Scientist: A phenylalanine flanked by lysine and aspartate side chains stands out on one helix of this site. The target is a DksA/TraR C4-type zinc finger domain-containing protein from Gammaproteobacteria, and the binder is a nanobody.

The target sequence is: MPAEAELTSAEIKELFDLLLSKREMLESQLSESRDALKPVALDQTLQGRVSRMDAIQQQGVAVSAHKHTSTTLQKVASALKRFETQEFGYCRKCEEPIGYGRLKAQPESALCLSCQSSLDNQ

The starting nanobody is: EVQLVESGGGLVQPGGSLTLSCAASGFTFSRFTMAWYRQAPGKKRELVAYIFANGIQLYMKSVKGRFTISRDNAKNSVYLQMNSLRAEDTAVYYCAAGSRRDPEEYWGQGTLVTVSS

The predicted pose of the binder on its target:
Amino acid sequence: MPAEAELTSAEIKELFDLLLSKREMLESQLSESRDALKPVALDQTLQGRVSRMDAIQQQGVAVSAHKHTSTTLQKVASALKRFETQEFGYCRKCEEPIGYGRLKAQPESALCLSCQSSLDNQ
Amino acid sequence: EVQLVESGGGLVQPGGSLTLSCAASGFTFSRFTMAWYRQAPGKKRELVAYIFANGIQLYMKSVKGRFTISRDNAKNSVYLQMNSLRAEDTAVYYCAAGSRRDPEEYWGQGTLVTVSS
């Protein structure tokens, strides 16, 4: 029956700074990836079918990475907003503490492990 | 009726200091997170600092070490001490309040700070 502990003042400050750093990193990654998202110019020359297919495949990977980074940034922004109301650190579904360990690994988490597992099985 | 009234803005030279004040009424001040936000011309409103009901202070990187947020629950007031001011600190500064149990965010009307050399 171990309930997760509430975050200490030091842990709240640490995780706030971690979220800020993660936001900066993700924003930089999105800025860098915008050039990689330029439409693949279909090679109208005889540069070879294999070379064109490789370029299309690489663009698909870049688009997927950009979407993942954008989604994670949205979660980071939502987590930062929860500080406005002192809601950070509590599960959005059950309102119990999420716990320092989970938040250290993934500070943008909005649900505790239990509630996240329940949501994933639906 | 909730009111947040900012004061203390003005013109200051780079390297100077200013203290902003925000007087609050119409809610249980001691239960709310108080914040300062700012909006420079042509830019989005951005967070400057939070102070929790329990006194925890959180700062954006751009102001950490230069600005200090504080609160006085007896006076229902929050303050922002701004030191080592720079031109990029020029903005309208807004006081805001939020609480876990109240879904509404409350905002003041803003006070202008101009840092000009």

How do they meet?

Colleague: Every structure and binding outcome here is a computed prediction, not a measurement. Numbering is sequential along each chain, with no antibody scheme. The binder's CDR2 covers the target's I12, F16 and F83, while CDR1 and CDR3 face the polar stretch around the target's E84 and Q86. Each candidate is built on and compared with the reference, the best design so far.

Scientist: What does L58I+S99Q+R100F do to the binder?

Colleague: L58 rests on the target's I12, K13, F16 and F83, S99 grazes its T85, and R100 meets its E87 and Y90. The candidate ranks far worse, with no reliable pose to show which mutation is responsible.

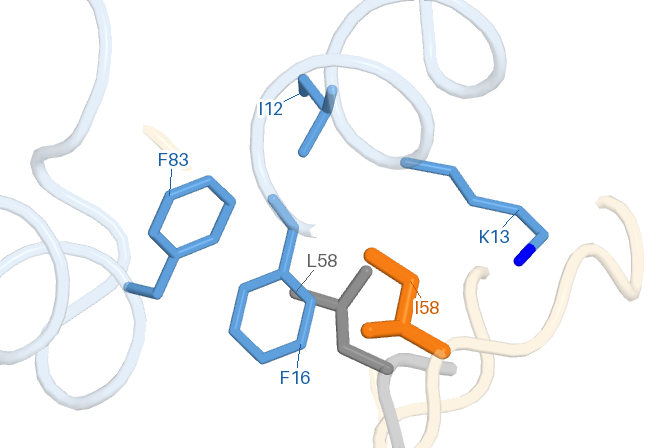
L58I is shown with target I12, K13, F16 and F83, the old side chain gray, the new orange and target residues blue. Here and below, any dashes link polar atoms that lie close in one sampled model; some don't hold up in repeat predictions, and the text doesn't count them.

Scientist: And S99P+E105R?

Colleague: S99 skims target T85, while E105 forms a salt bridge with target K81 but sits near the like-charged E84. Predicted affinity is lower. R105 pairs with E84 instead, but binder F52 and L58 lose target I12, which may outweigh that gain.

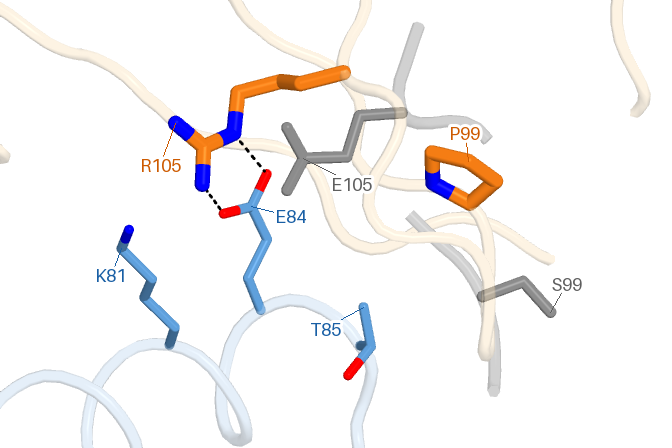
E105R and S99P appear with target K81, E84 and T85.

Scientist: What about I56E+L58M+S99T?

Colleague: I56 lies against target S9 and K13, L58 covers the hydrophobic patch, and S99 brushes target T85. This underperforms badly in silico and has no dependable pose. Placing a charge beside the patch while reshaping its cover may spoil the fit.

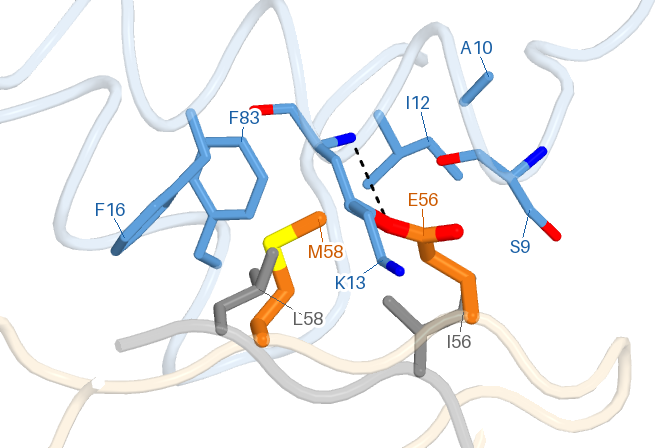
L58M and I56E appear with target S9, A10, I12, K13, F16 and F83.

Scientist: How does T33S+R100T fare?

Colleague: T33 touches target E84 and hydrogen-bonds to Q86, and R100 leans on target E87 and Y90. It ranks much worse. The pose is uncertain, but both side chains shrink, possibly giving up packing.

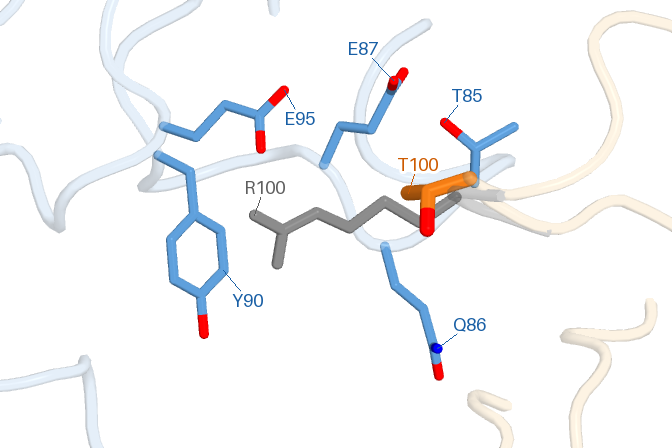
R100T is overlaid on the reference pose near target T85, Q86, E87 and Y90.

Scientist: And I56L+Q57E+E105P?

Colleague: I56 contacts target S9 and K13, Q57 grazes K13, and E105 pairs with target K81 near E84. Predicted affinity is much higher, making this the reference. L56 now meets target S9 and I12, E57 still only grazes K13, and P105 rests on E84. Relief of charge repulsion and a better leucine fit are plausible, though neither is isolated.

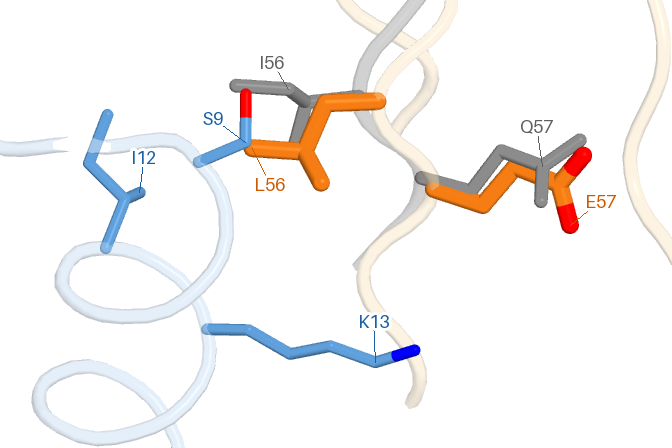
I56L and Q57E appear with target S9, I12 and K13.

Scientist: What happens with Y59A+P105H?

Colleague: Y59 lightly touches target F16, D17 and L20, and P105 sits on target E84. The pair is expected to hurt greatly. H105 moves to target T85, and binder A53 loses its backbone hydrogen bond to target Q86, suggesting that the binder sits differently.

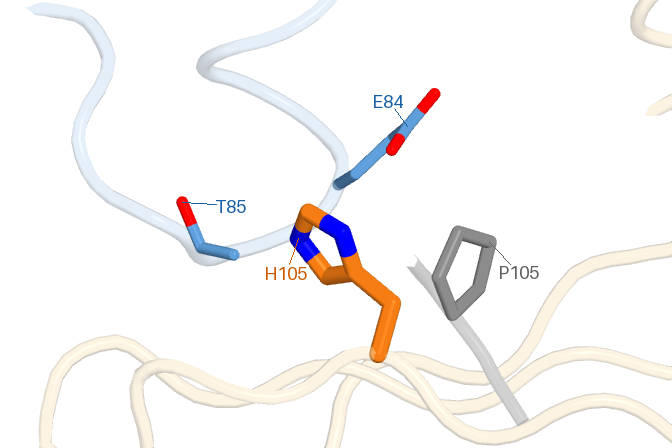
P105H appears with target E84 and T85.

Scientist: And F52Q+L56S+G98K?

Colleague: F52 contacts target I12, F83 and Q86, L56 meets target S9 and I12, and G98 skims target E84 and T85. This ranks far worse, without a credible pose. Two polar replacements probably remove too much hydrophobic cover.

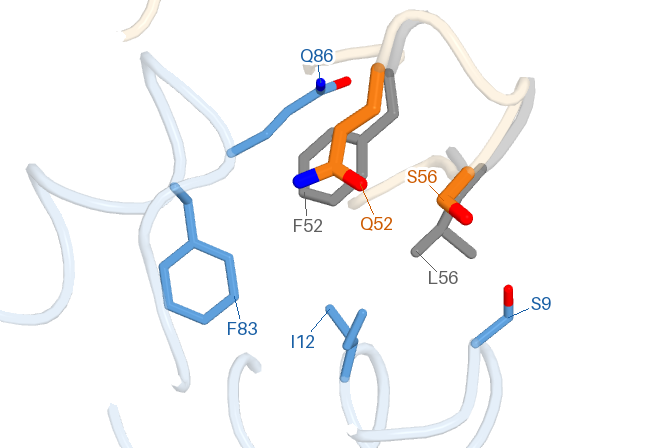
L56S and F52Q are overlaid on the reference pose near target S9, I12, F83 and Q86.

Scientist: What about F32W+F52Y?

Colleague: F32 has no steady target contact, while F52 lies on target I12, F83 and Q86. The pair outperforms the reference in silico and replaces it. Y52 keeps those partners and W32 just reaches Q86, so the contacts leave the gain largely unexplained.

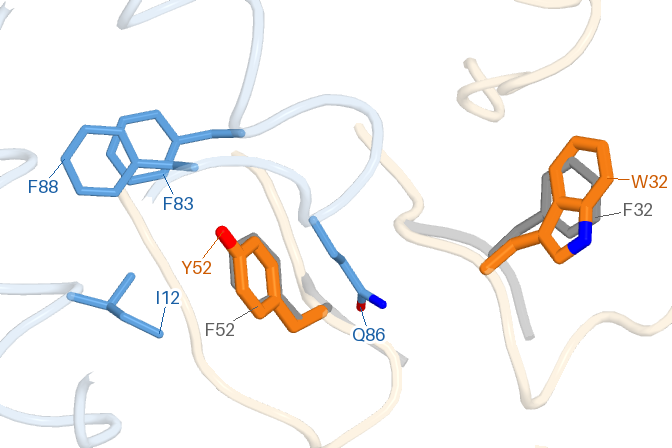
F52Y and F32W appear with target I12, F83, Q86 and F88.

Scientist: How does T33Q+P105R compare?

Colleague: Both old residues touch target E84, and T33 hydrogen-bonds to target Q86. Predicted affinity is lower. Both new residues bond to E84's backbone, and R105 adds a salt bridge. Losing the Q86 bond and binder R100's hold on target T85 may cost more.

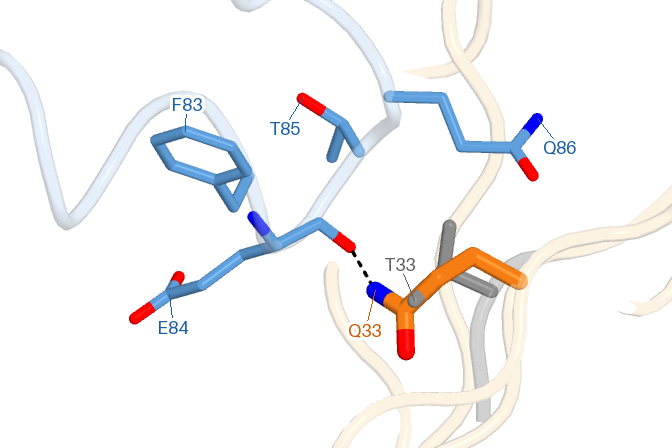
T33Q appears with target F83, E84, T85 and Q86.

Scientist: And T33N+Y50W+L58M?

Colleague: T33 bonds to target Q86, while Y50 and L58 share target F16 and F83. The candidate ranks much worse and cannot be placed confidently. Tryptophan may crowd the patch, though either other mutation could contribute.

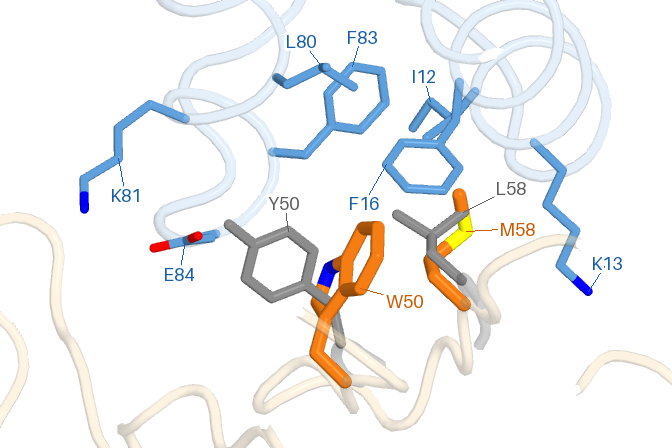
L58M and Y50W appear with target I12, K13, F16, F83 and E84.

Scientist: What does A53P+G98S+D102E do?

Colleague: A53's backbone bonds to target Q86, G98 skims target E84 and T85, and D102 has no steady partner. The set is expected to help and becomes the reference. P53 rests on Q86, S98 hydrogen-bonds to E84, and E102 stays free. Binder Y52 loses target I12 but bonds to the backbone of target F83. These new hydrogen bonds may explain the gain.

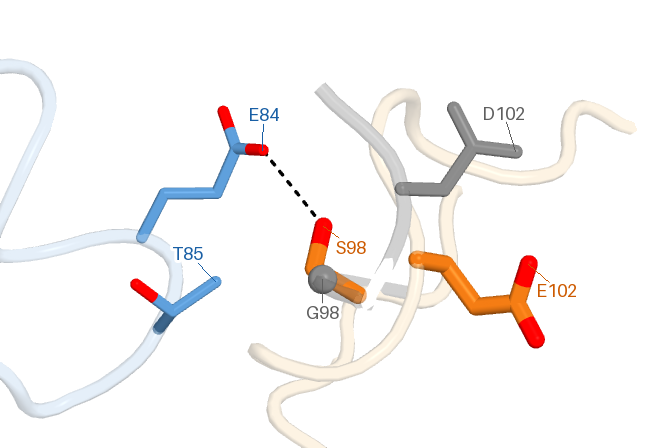
G98S and D102E appear with target E84 and T85.

Scientist: And Y52D+L56I+S99I?

Colleague: Y52 holds target F83 and Q86, L56 covers target S9, I12 and K13, and S99 grazes target T85. Predicted affinity is much lower. The isoleucines keep those contacts, but D52 hardly reaches Q86, and binder T33 and S98 lose hydrogen bonds. The missing ring is the likeliest cause.

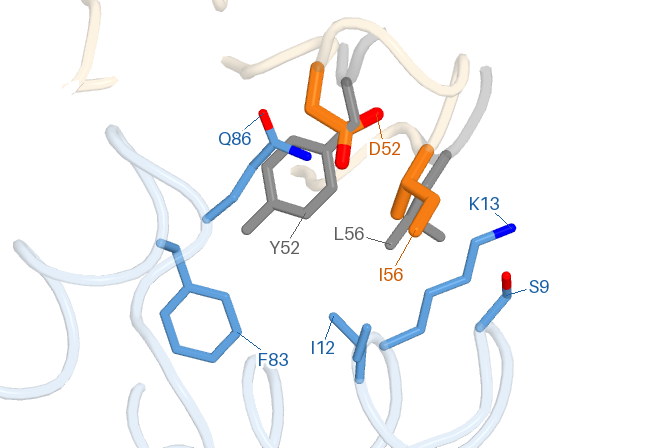
L56I and Y52D appear with target S9, I12, K13, F83 and Q86.

Scientist: What about Y50F+Y52F+S98F?

Colleague: Y50 lies on target F16, F83 and E84, Y52 bonds to F83's backbone, and S98 bonds to E84. This underperforms heavily in silico. Both bonds vanish, F50 loses target F83, and F52 loses target Q86. Removing three hydroxyls while adding bulk probably suits this polar edge poorly.

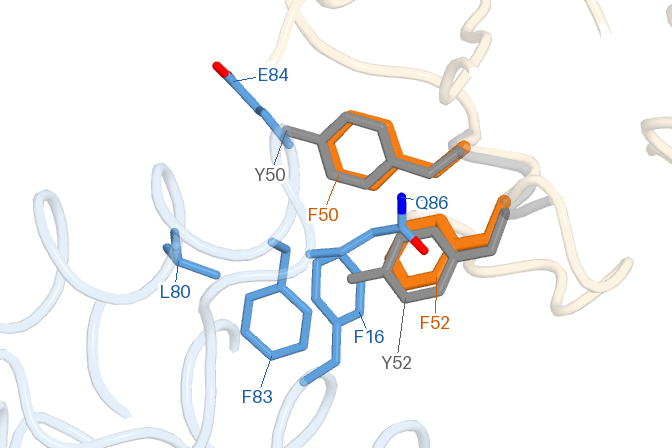
Y50F and Y52F appear with target F16, L80, F83, E84 and Q86.

Scientist: And Y50K+Y52F?

Colleague: Both tyrosines contact target F83, and Y50 also covers target F16 and E84. The pair ranks far worse, with no trustworthy pose. Lysine could complement E84, but is probably a poor substitute for a ring against two phenylalanines.

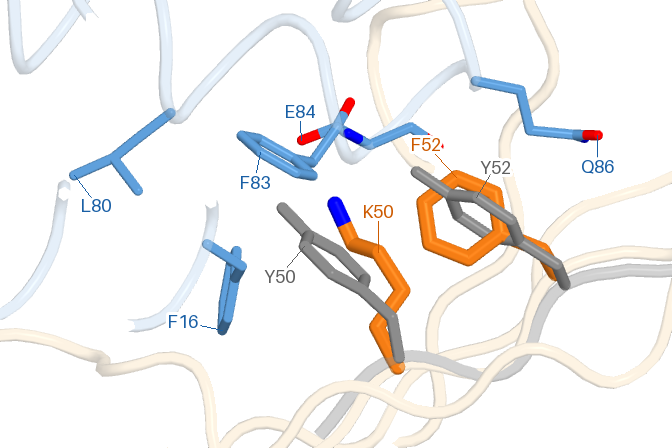
Y50K and Y52F are overlaid on the reference pose near target F16, F83, E84 and Q86.

Scientist: How does Y52L+S98D fare?

Colleague: Y52 and S98 hydrogen-bond to target F83 and E84, respectively. The mutations are expected to hurt severely, and no reliable pose emerges. Leucine's side chain cannot hydrogen-bond, and aspartate may repel E84.

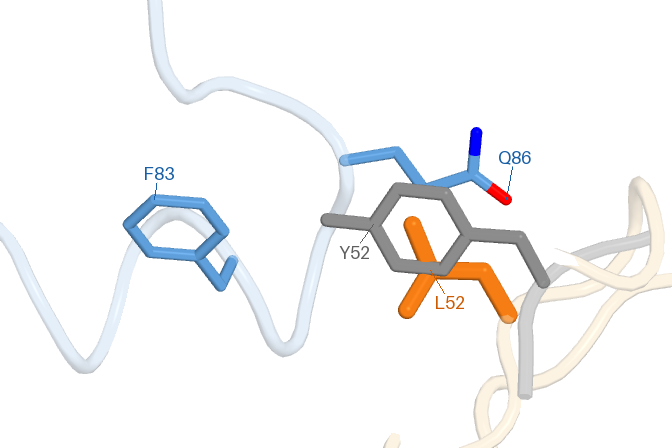
Y52L appears with target F83 and Q86.

Scientist: What about Y59I+R100P?

Colleague: Y59 brushes target F16, D17 and L20, and R100 rests on target T85. Predicted affinity is far lower. I59 keeps those light contacts, while P100 only grazes target T85 and E87. Such small changes hardly explain the drop, though proline might distort CDR3.

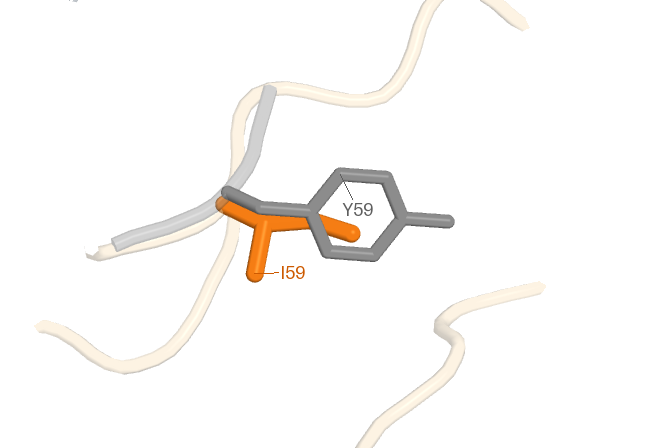
Y59I appears with no target residue close enough to draw.

Scientist: And Y52Q+L56Q+E57D?

Colleague: Y52 holds target F83 and Q86, L56 covers target S9, I12 and K13, and E57 skims K13. It ranks much worse. Q52 keeps the backbone bond to F83, Q56 bonds to S9, and D57 forms a salt bridge with K13. Yet position 52 no longer packs against F83, and binder T33 and S98 lose hydrogen bonds. New polar contacts apparently cannot make up for that.

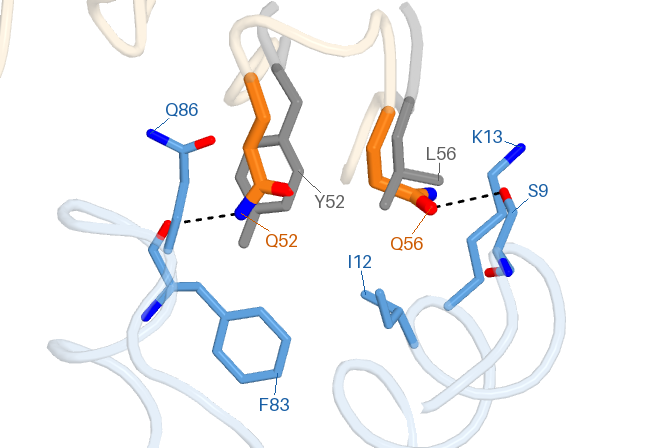
L56Q and Y52Q appear with target S9, I12, K13, F83 and Q86.

Scientist: What does Y59H+R100Y+P105H do?

Colleague: Y59 brushes target F16, D17 and L20, R100 meets target T85, and P105 now only grazes target E84. The candidate underperforms in silico. Y100 shifts to target Q86 and H105 bonds to E84, but binder L56 loses target K13 and L58 loses target I12, perhaps loosening CDR2.

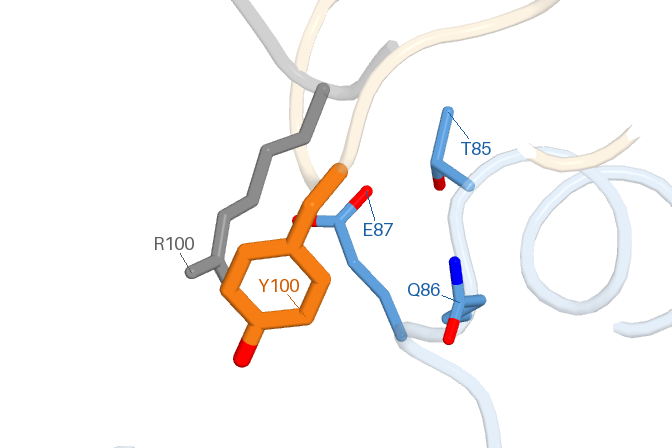
R100Y appears with target T85, Q86 and E87.

Scientist: And E57F+S99I+R100K?

Colleague: E57 skims target K13, while S99 grazes target T85 and R100 rests on it. Predicted affinity is lower. F57 lies against K13 and K100 moves to target E87, but binder Y50 loses target F16, possibly trading a central contact for peripheral ones.

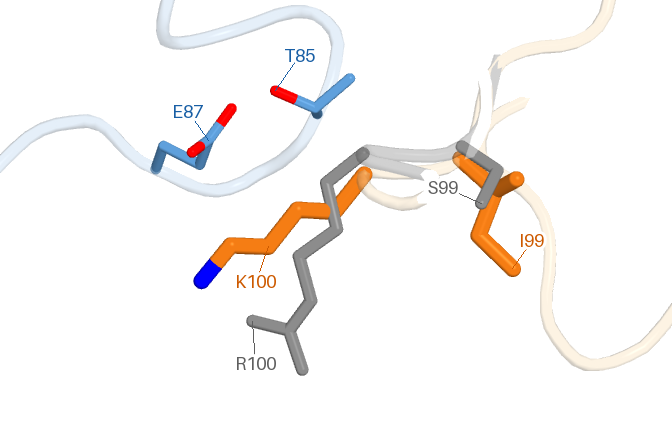
R100K and S99I appear with target T85 and E87.

Scientist: Which design comes out best overall?

Colleague: The one carrying I56L+Q57E+E105P, F32W+F52Y and A53P+G98S+D102E. It ranks far better than the start, with a confidently predicted interface.

Its sequence is: EVQLVESGGGLVQPGGSLTLSCAASGFTFSRWTMAWYRQAPGKKRELVAYIYPNGLELYMKSVKGRFTISRDNAKNSVYLQMNSLRAEDTAVYYCAASSRREPEPYWGQGTLVTVSS

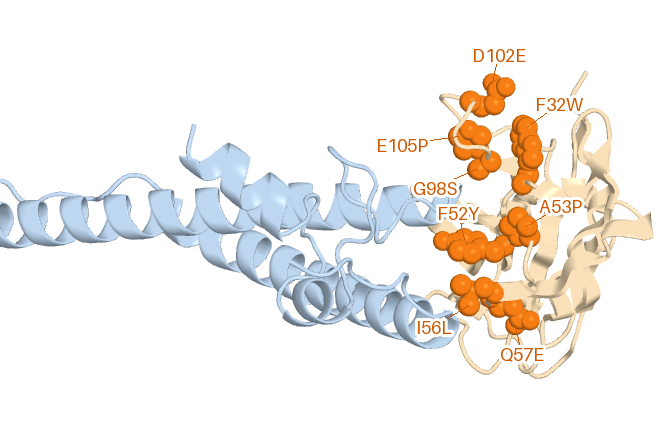
The final complex shows the target in pale blue, the binder in pale orange and the changed side chains as orange spheres.

Scientist: So what does this target want from a binder?

Colleague: The predictions favor tyrosines at binder positions 50 and 52 and leucines at 56 and 58, together covering the target's I12, F16 and F83. At the polar edge, they favor small hydroxyl side chains, T33 and S98, bonding to target Q86 and E84. Binder P53 supports this against Q86, and R100 against target T85. From the framework, M60 meets target L20, K61 bonds to target S21, and K64 pairs with target D17.

They disfavor losing the ring at 52, lysine or tryptophan at 50, polar residues at 56, and bulk or charge at 98. Candidates replacing the binder's Y59, R100 or P105 also rank worse. Since mutations always come in groups, each preference is an inference, but extra hydrogen bonds or salt bridges are not expected to pay if they disturb the central packing.